The starting design is a 91-residue minibinder that lays its second and third helices against strands and loops of a fimbrial protein from Erwiniaceae.

Target sequence: MSNGTITFSADIIRESMSIPVIRRAIESIDPGPSGNIHVDMGAVSESQLSGIGNAVRPVMFEMRFDNYDASKVRVNFEGISSEFISGALESTNPAVAVRLYDAYGNILPINTPREYPLYPGVNVIRFISSLVVTGDKVCAGSLKASASYTLSYA

Starting binder sequence: MEESREFGGRRFIPYYLEDGSVVRIAFKASTGKIYIVQSDEDEEPESEEEFEESGIPIENFESLVEYLSENYSEKVSDEIFNKVVNLVNEQ

Backbone model:
């Protein structure tokens, strides 16, 4: 069993600025000893954050499992769920949460363990995170959302 | 939600671009594949086979995010991503 922290960050800026699109995975997670993982979701304009329930700025990240003697890993992202969109991770921005997805686009609610098969050698389990709009207020500024992750091998 | 079409078990959604062209997105549940066709014309494919021949296959959501970011503005990409997520997560 291992655990660590994953932190998602973004900068919410005024829509009058030009913003490069950022969509790539930034961190590869080695699930060995405890680790802190940071997923930088980049700068996002206020105008992109409209429509409650809409996903904004999907970004990929992954967990890497090298030569584990196990046939499964149970992954749990633990955190404070948004009051407005259940299962999305609460952020420091009251109108925005973070939603997680597996590699096939299934929504992964936080605080809900999922099992993944492990095969001999190197395994890479990919996830996607997006911002999700939870309110109609315009909020500029930095955004952070934090969860614990817990890994159990069988 | 049920599958949207009888042919081949595919679910189809259109997304209409501001210039009048259309992006058609299909999800084949049996393989997990997503197919994307953009057309300047208002015609739908005549058959499942024609759609697969003309469509760009997308193997997973990593590839989907990359394709969308390369071909559309971020607003359009996010809107299409939302529609695909809804397609995959039907209840």
């Amino acid at each position: 069993m291992s655990n660590g922290t994953i932190t998602f960050s973004a900068d919410i800026i005024r829509e009058s600025m030009s913003i490069p699109v950022i969509r790539r995975a930034i961190e590869s997670i080695d699930p060995g000893p405890s680790g802190n993982i940071h997923v930088d979701m980049g700068a996002v304009s206020e105008s992109q954050l409209s429509g409650i329930g809409n996903a904004v700025r999907p970004v990929m990240f992954e967990m890497r499992f090298d030569n584990y003697d196990a046939s499964k890993v149970r992954v749990n992202f633990e955190g404070i769920s948004s009051e407005f969109i259940s299962g999305a991770l609460e952020s420091t921005n009251p109108a925005v949460a973070v939603r997680l997805y597996d590699a096939y686009g299934n929504i992964l609610p936080i605080n809900t363990p999922r099992e993944y098969p492990l095969y001999p050698g190197v395994n890479v389990i990919r996830f996607i995170s997006s911002l999700v709009v939870t309110g109609d207020k315009v909020c500029a500024g930095s955004l952070k959302a934090s969860a614990s992750y817990t890994l159990s091998y069988a | 939600m049920e599958e949207s079409r009888e042919f081949g078990g595919r679910r189809f959604i259109p997304y209409y671009l501001e210039d009048g062209s259309v992006v058609r997105i299909a999800f084949k549940a049996s393989t997990g594949k997503i197919y994307i066709v953009q057309s300047d014309e208002d015609e739908e494919p005549e058959s499942e086979e024609e759609f697969e021949e003309s469509g760009i296959p997308i193997e997973n959501f990593e590839s989907l995010v990359e394709y969308l970011s390369e071909n559309y503005s971020e607003k359009v990409s996010d809107e299409i991503f939302n529609k695909v997520v809804n397609l995959v997560n039907e209840q």

From the binder's second helix, Phe61, Glu62, Val65 and Glu66 reach the target. The third helix contributes Glu74, Asp78, Phe81, Asn82, Val85, Val88 and Asn89. All structures and effects here come from computer prediction, and real binding may differ. Each candidate is built on the baseline, the best design up to that point, and compared with it.

## Serine 61 and tyrosine 69

What happens with serine in place of Phe61 and tyrosine in place of Ser69, both in the second helix? Predicted binding is greatly reduced, and the candidate has no reliable placement on the target. Phe61 lies against the target's Tyr104, Gly105 and Ile128, with a backbone hydrogen bond to Ala103, while Ser69 only grazes Arg23. Losing the aromatic ring is a plausible cause, but the added tyrosine could also contribute.

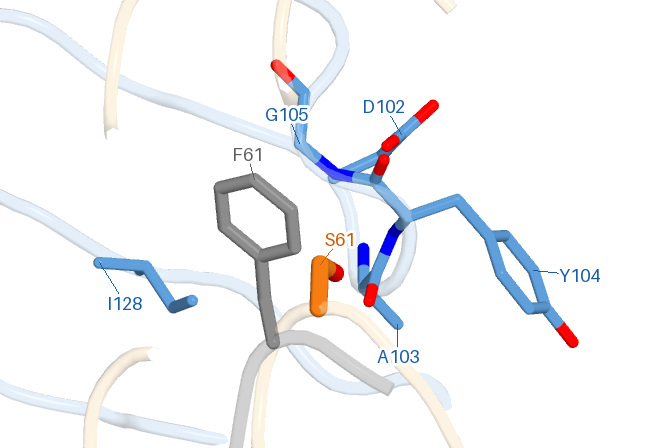
Serine in place of Phe61, laid onto the baseline pose near the target's Ala103, Tyr104 and Ile128, with the old side chain gray, the new one orange and target residues blue. Only one of the repeated predictions is pictured each time, with dashes for its possible hydrogen bonds; the description keeps to bonds found in a majority of the models.

## Arginine 32

What does arginine in place of Gly32, in the binder's fourth strand, do? Predicted binding is essentially unchanged, so the baseline stays. Glycine makes no lasting contact, whereas arginine reaches the target's Asn106 with a hydrogen bond. An exposed bond like this may gain little over bonding to water.

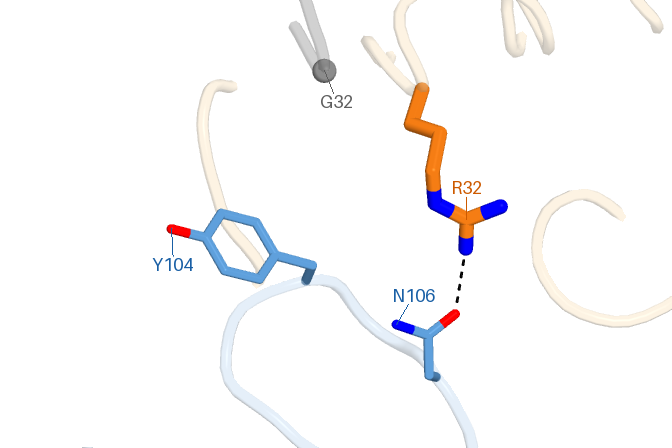
Arginine in place of Gly32, with the target's Tyr104 and Asn106.

## Methionine 82

How does methionine in place of Asn82, in the third helix, fare? It brings a large predicted loss. Asparagine rests on the target's Asn54 and Ala55 and hydrogen bonds to the Ala55 backbone. Methionine touches Ala55 and Val56 without that bond. Elsewhere, the binder's Asn60 and Phe81 gain contacts, but Val65 leaves the target's Pro58, Asp78 loses its packing on Val56, and Glu74 loses its bond to Gln48. This wider shift may matter more than the local change.

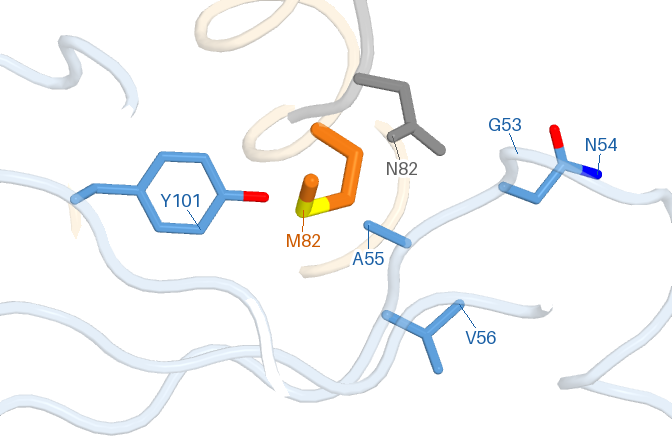
Methionine in place of Asn82, with the target's Asn54, Ala55 and Val56.

## Tryptophan 61 and alanine 66

What comes of tryptophan in place of Phe61 together with alanine in place of Glu66? The pair is predicted to impair binding severely, leaving the pose uncertain. Tryptophan may be too bulky for the space by the target's Tyr104 and Ile128, and alanine cannot keep Glu66's salt bridge with Arg24. Their effects cannot be separated.

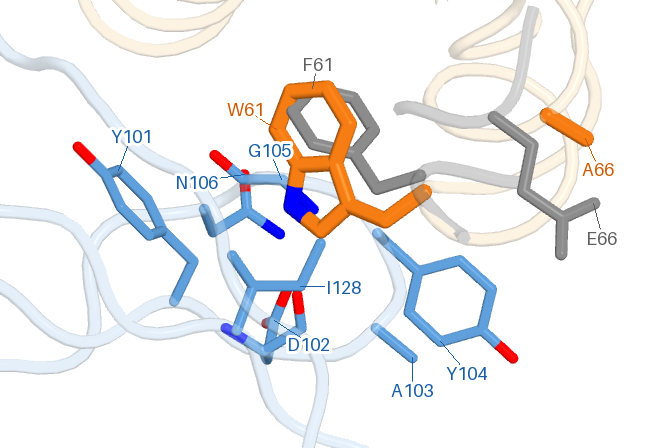
Tryptophan in place of Phe61 and alanine in place of Glu66, in a view showing the target's Ala103, Tyr104, Gly105 and Ile128.

## Glutamine 74

What is the effect of glutamine in place of Glu74, in the third helix? Predicted affinity falls sharply, and no dependable pose emerges. Glutamate hydrogen bonds to the target's Gln48 and forms a salt bridge with Arg57. Glutamine is nearly the same shape but neutral, which suggests that the negative charge matters.

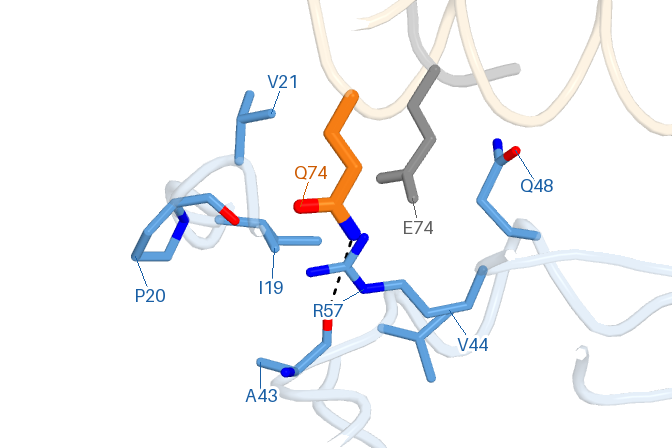
Glutamine in place of Glu74, with the target's Val21, Gln48 and Arg57.

## Leucine 81

What about leucine in place of Phe81, midway along the third helix? The predicted loss is large, and the binder's placement becomes unclear. The phenylalanine ring nestles among the target's Ala55, Pro58 and Tyr101. Leucine is also hydrophobic, but it is smaller and not flat, so it probably fills this space less well.

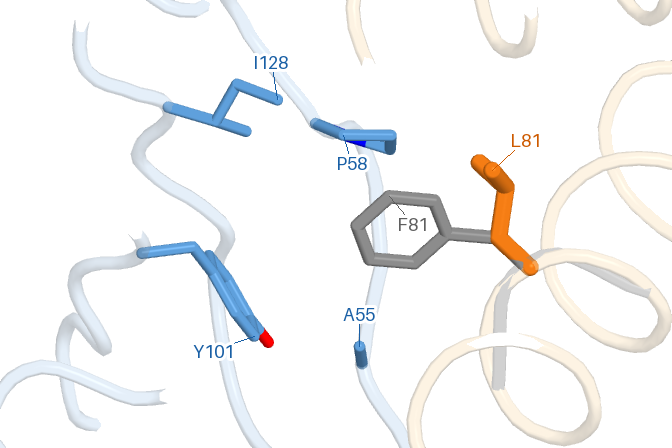
Leucine in place of Phe81, laid onto the baseline pose beside the target's Ala55, Pro58 and Tyr101.

## Serine 74

How does the binder respond to serine in place of Glu74? Predicted binding is much reduced. Serine only brushes the target's Val21, Gln48 and Arg57. Short and uncharged, it replaces neither glutamate's hydrogen bond nor its salt bridge, which likely explains the loss.

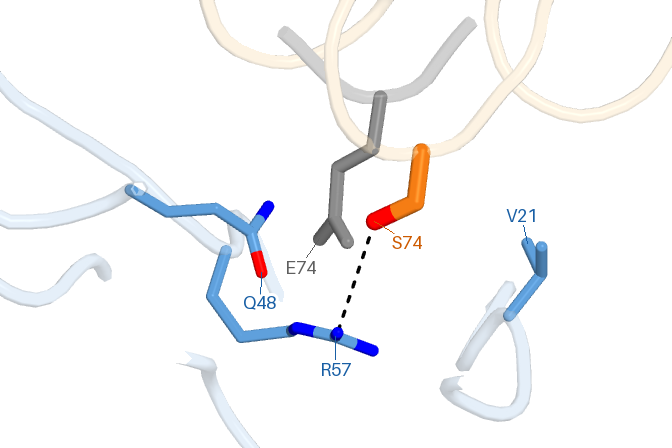
Serine in place of Glu74, with the target's Val21, Gln48 and Arg57.

## Proline 74 and lysine 82

What follows from proline in place of Glu74 and lysine in place of Asn82? Predicted affinity falls steeply, with no trustworthy pose. Proline removes the charge facing the target's Arg57 and can disturb a helix, while lysine replaces the amide that bonds to Ala55. The other mutations at position 74 suggest that losing glutamate could be enough, so lysine's own effect is unknown.

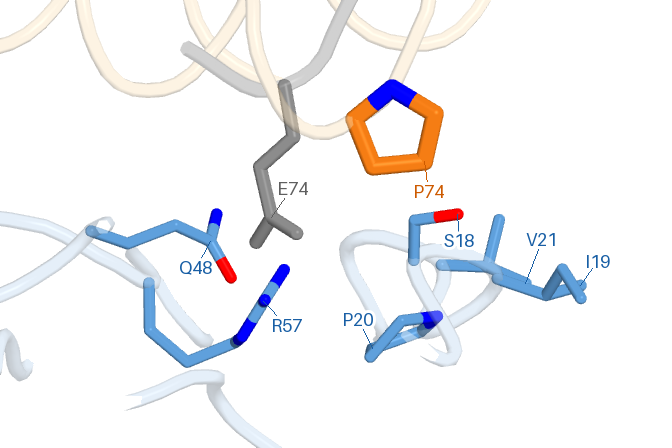
Proline in place of Glu74, with the target's Val21, Gln48 and Arg57.

## Lysine 74

What does lysine in place of Glu74 do? It is predicted to impair binding greatly, and the model finds no convincing arrangement. A positive charge now stands where glutamate paired with the target's Arg57. Repulsion is possible, but neutral replacements also bring large losses, so the missing salt bridge is the simpler explanation.

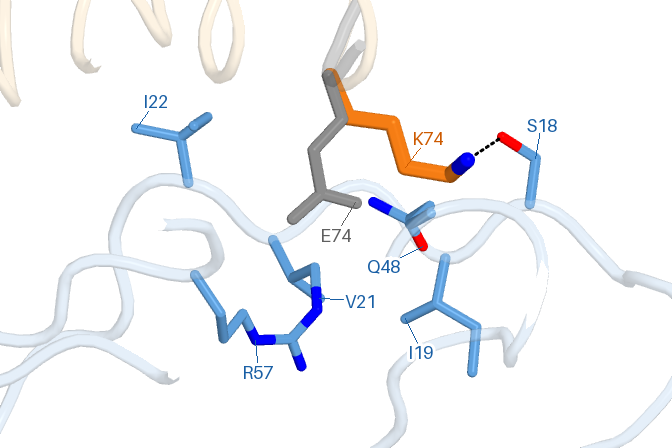
Lysine in place of Glu74, with the target's Val21, Gln48 and Arg57.

## Leucine 65

How does leucine in place of Val65, in the second helix, fare? Predicted binding is improved, and this candidate becomes the baseline. Valine touches the target's Arg23 and Pro58. The longer leucine keeps Pro58 and trades Arg23 for Ile128, while the binder's Asn60 settles against Tyr104. Better coverage of this hydrophobic patch probably underlies the gain, and leucine also suits a helix better than valine does.

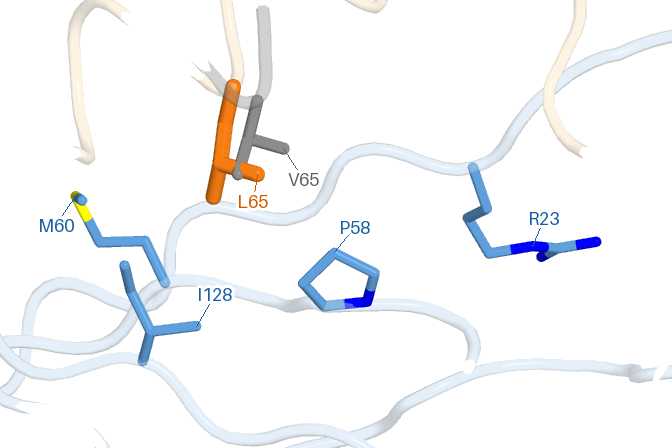
Leucine in place of Val65, with the target's Arg23, Pro58, Met60 and Ile128.

## Phenylalanine 58 and aspartate 59

What happens with phenylalanine in place of Ile58, in the binder's fifth strand, and aspartate in place of Glu59, in the adjoining loop? There is a predicted gain, and both mutations join Leu65 in the baseline. Position 58 has no steady contact before or after, and position 59 just skims the target's Tyr104 either way. The contacts do not explain the gain, and neither mutation can be credited alone.

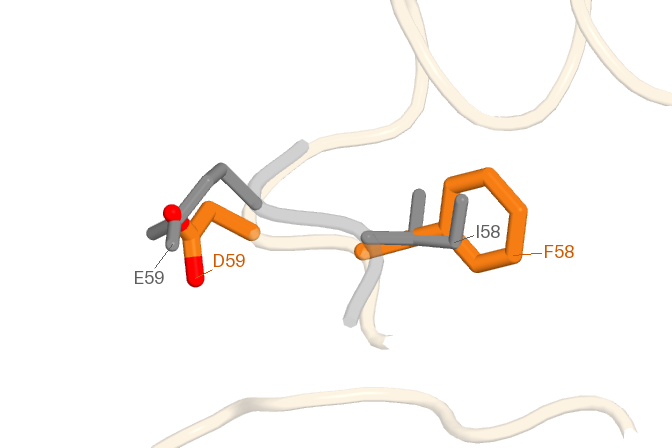
Aspartate in place of Glu59 and phenylalanine in place of Ile58, with no target residue near enough to draw.

## Tryptophan 62 and methionine 82

What results from tryptophan in place of Glu62, in the second helix, plus methionine in place of Asn82? Predicted binding is strongly reduced. Tryptophan keeps glutamate's contacts with the target's Met60 and Arg126 and adds the target's Ile26 and Phe61, but cannot form the Arg126 salt bridge. Methionine sits on Ala55 and Pro58 without asparagine's hydrogen bond. The binder's Glu74 also loses its bond to Gln48 and its packing on Arg57, and Phe81 leaves Ala55. The added hydrophobic contact apparently does not make up for these losses.

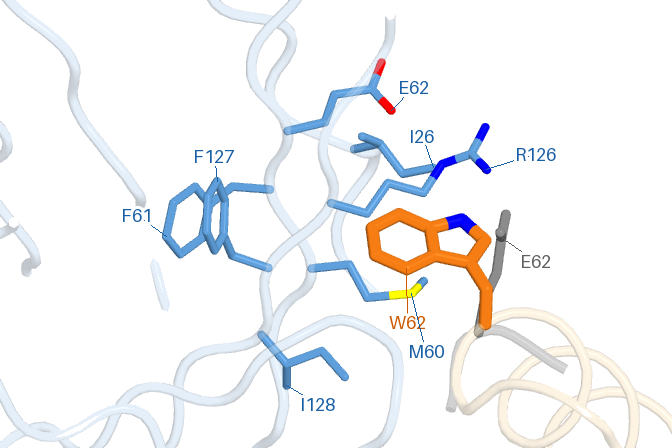
Tryptophan in place of Glu62, with the target's Ile26, Met60, Phe61 and Arg126.

## Methionine 82 on the current baseline

What does methionine in place of Asn82 do alone on this baseline? Predicted binding is about unchanged, and the mutation is not kept. Methionine touches only the target's Asn54, so the bond to Ala55 is gone, as is the packing of the binder's Glu74 on Arg57 and Phe81 on Ala55. Asparagine's hydrogen bond therefore seems dispensable here. The Glu74 bond to Gln48 survives this time, which may be why the mutation costs less than in the starting design.

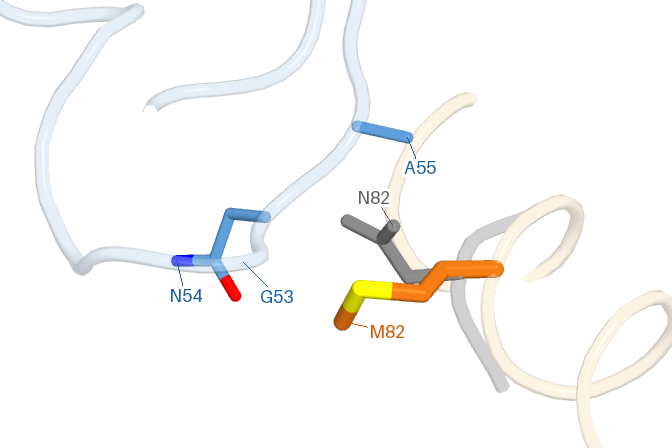
Methionine in place of Asn82, with the target's Gly53, Asn54 and Ala55.

## Tryptophan 62 and tyrosine 85

How does tryptophan in place of Glu62 fare with tyrosine in place of Val85, in the third helix? The pair gives a large predicted loss and no settled pose. Tryptophan removes the charge that pairs with the target's Arg126, and tyrosine may crowd the spot where valine fits against Tyr101 and Ile107. Tyrosine's share is uncertain, since it is not tried alone.

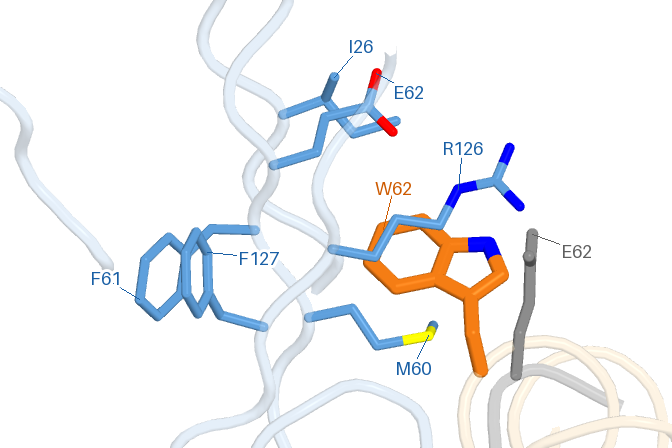
Tryptophan in place of Glu62, with the target's Ile26, Met60 and Arg126.

## Methionine 82 and alanine 86

What comes of methionine in place of Asn82 with alanine in place of Asn86, a helical turn further on? Predicted affinity falls a long way. Methionine lies on the target's Ala55 and Pro58, and the binder's Phe81 gains Ile128. However, Leu65 leaves Pro58, and Glu74 loses its bond to Gln48 and its packing on Arg57. Methionine alone is tolerated on this baseline, which implicates alanine or the combination. Position 86 has no steady target contact in either form, so its role is unclear.

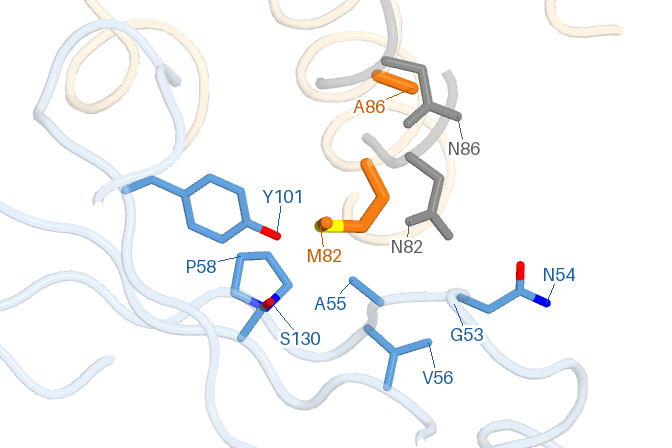
Methionine in place of Asn82 and alanine in place of Asn86, with the target's Asn54, Ala55, Pro58 and Tyr101.

## Tryptophan 62

What does tryptophan in place of Glu62 do by itself? Predicted binding is reduced, though less than in either pairing. The ring spreads over the target's Met60, Phe61, Glu62, Arg126 and Ile128 and hydrogen bonds to the Phe127 backbone. The Arg126 salt bridge is lost, as is the packing of the binder's Glu74 on Arg57. The charge pair appears to be worth more than the broader contact.

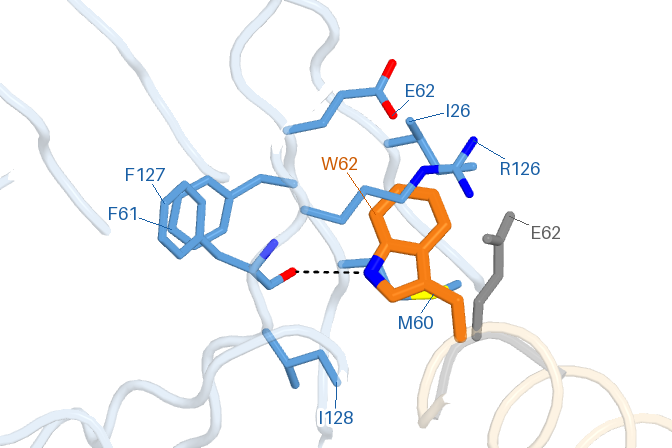
Tryptophan in place of Glu62, with the target's Met60, Arg126, Phe127 and Ile128.

## Leucine 74 and methionine 89

What about leucine in place of Glu74 and methionine in place of Asn89, toward opposite ends of the third helix? They are predicted to impair binding heavily, and the pose is unresolved. Leucine cannot make glutamate's polar bonds to the target's Gln48 and Arg57. Methionine lacks the amide of Asn89, which bonds to the backbone of Gly105 and Ile107. Losing Glu74 could account for the result, leaving methionine's effect open.

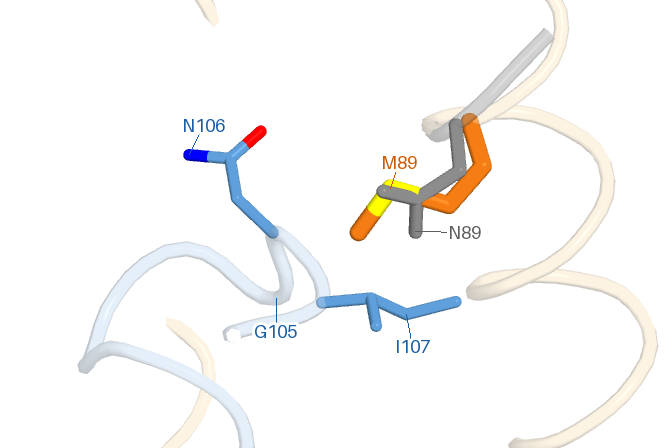
Methionine in place of Asn89, laid onto the baseline pose beside the target's Gly105, Asn106 and Ile107.

## The resulting design

The best design carries phenylalanine in place of Ile58, aspartate in place of Glu59 and leucine in place of Val65. Its predicted binding is greatly improved over the start, and its interface is modelled with confidence.

Final binder sequence: MEESREFGGRRFIPYYLEDGSVVRIAFKASTGKIYIVQSDEDEEPESEEEFEESGIPFDNFESLLEYLSENYSEKVSDEIFNKVVNLVNEQ

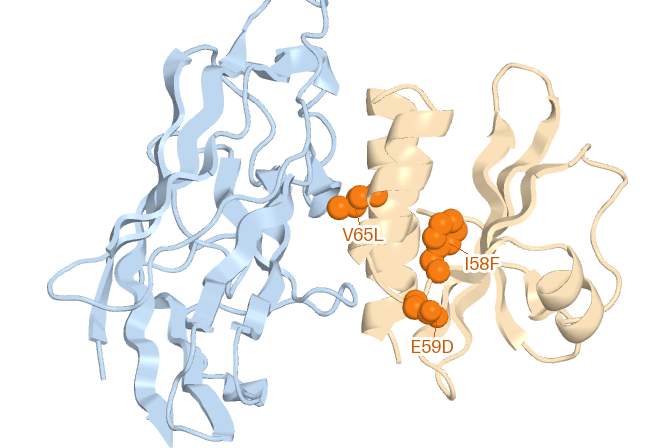
The whole final complex, with the target pale blue, the binder pale orange and the side chains that differ from the start as orange spheres.

## What this target wants

The predictions favor a hydrophobic center flanked by acidic residues. In the center, they prefer the binder's aromatic Phe81 against the target's Ala55, Pro58 and Tyr101, and leucine over valine at position 65 to reach Pro58 and Ile128. On the flanks, they favor Glu74 facing the target's Gln48 and Arg57 most clearly, followed by Glu62 facing Arg126. They also favor Phe58 and Asp59 as a pair, for reasons the contacts do not reveal.

The binder's Phe61, Val85 and Asn89 look worth keeping against the target's loop from Ala103 to Ile107, although each is changed only alongside another mutation. The binder's Asp78 and Asn82 bond to the target's backbone at Arg57 and Ala55. The first is untested, and methionine at the second is neutral at best.

The predictions argue against removing the negative charge at position 74, shrinking Phe81 to leucine, or trading the salt bridge at position 62 for tryptophan's larger surface.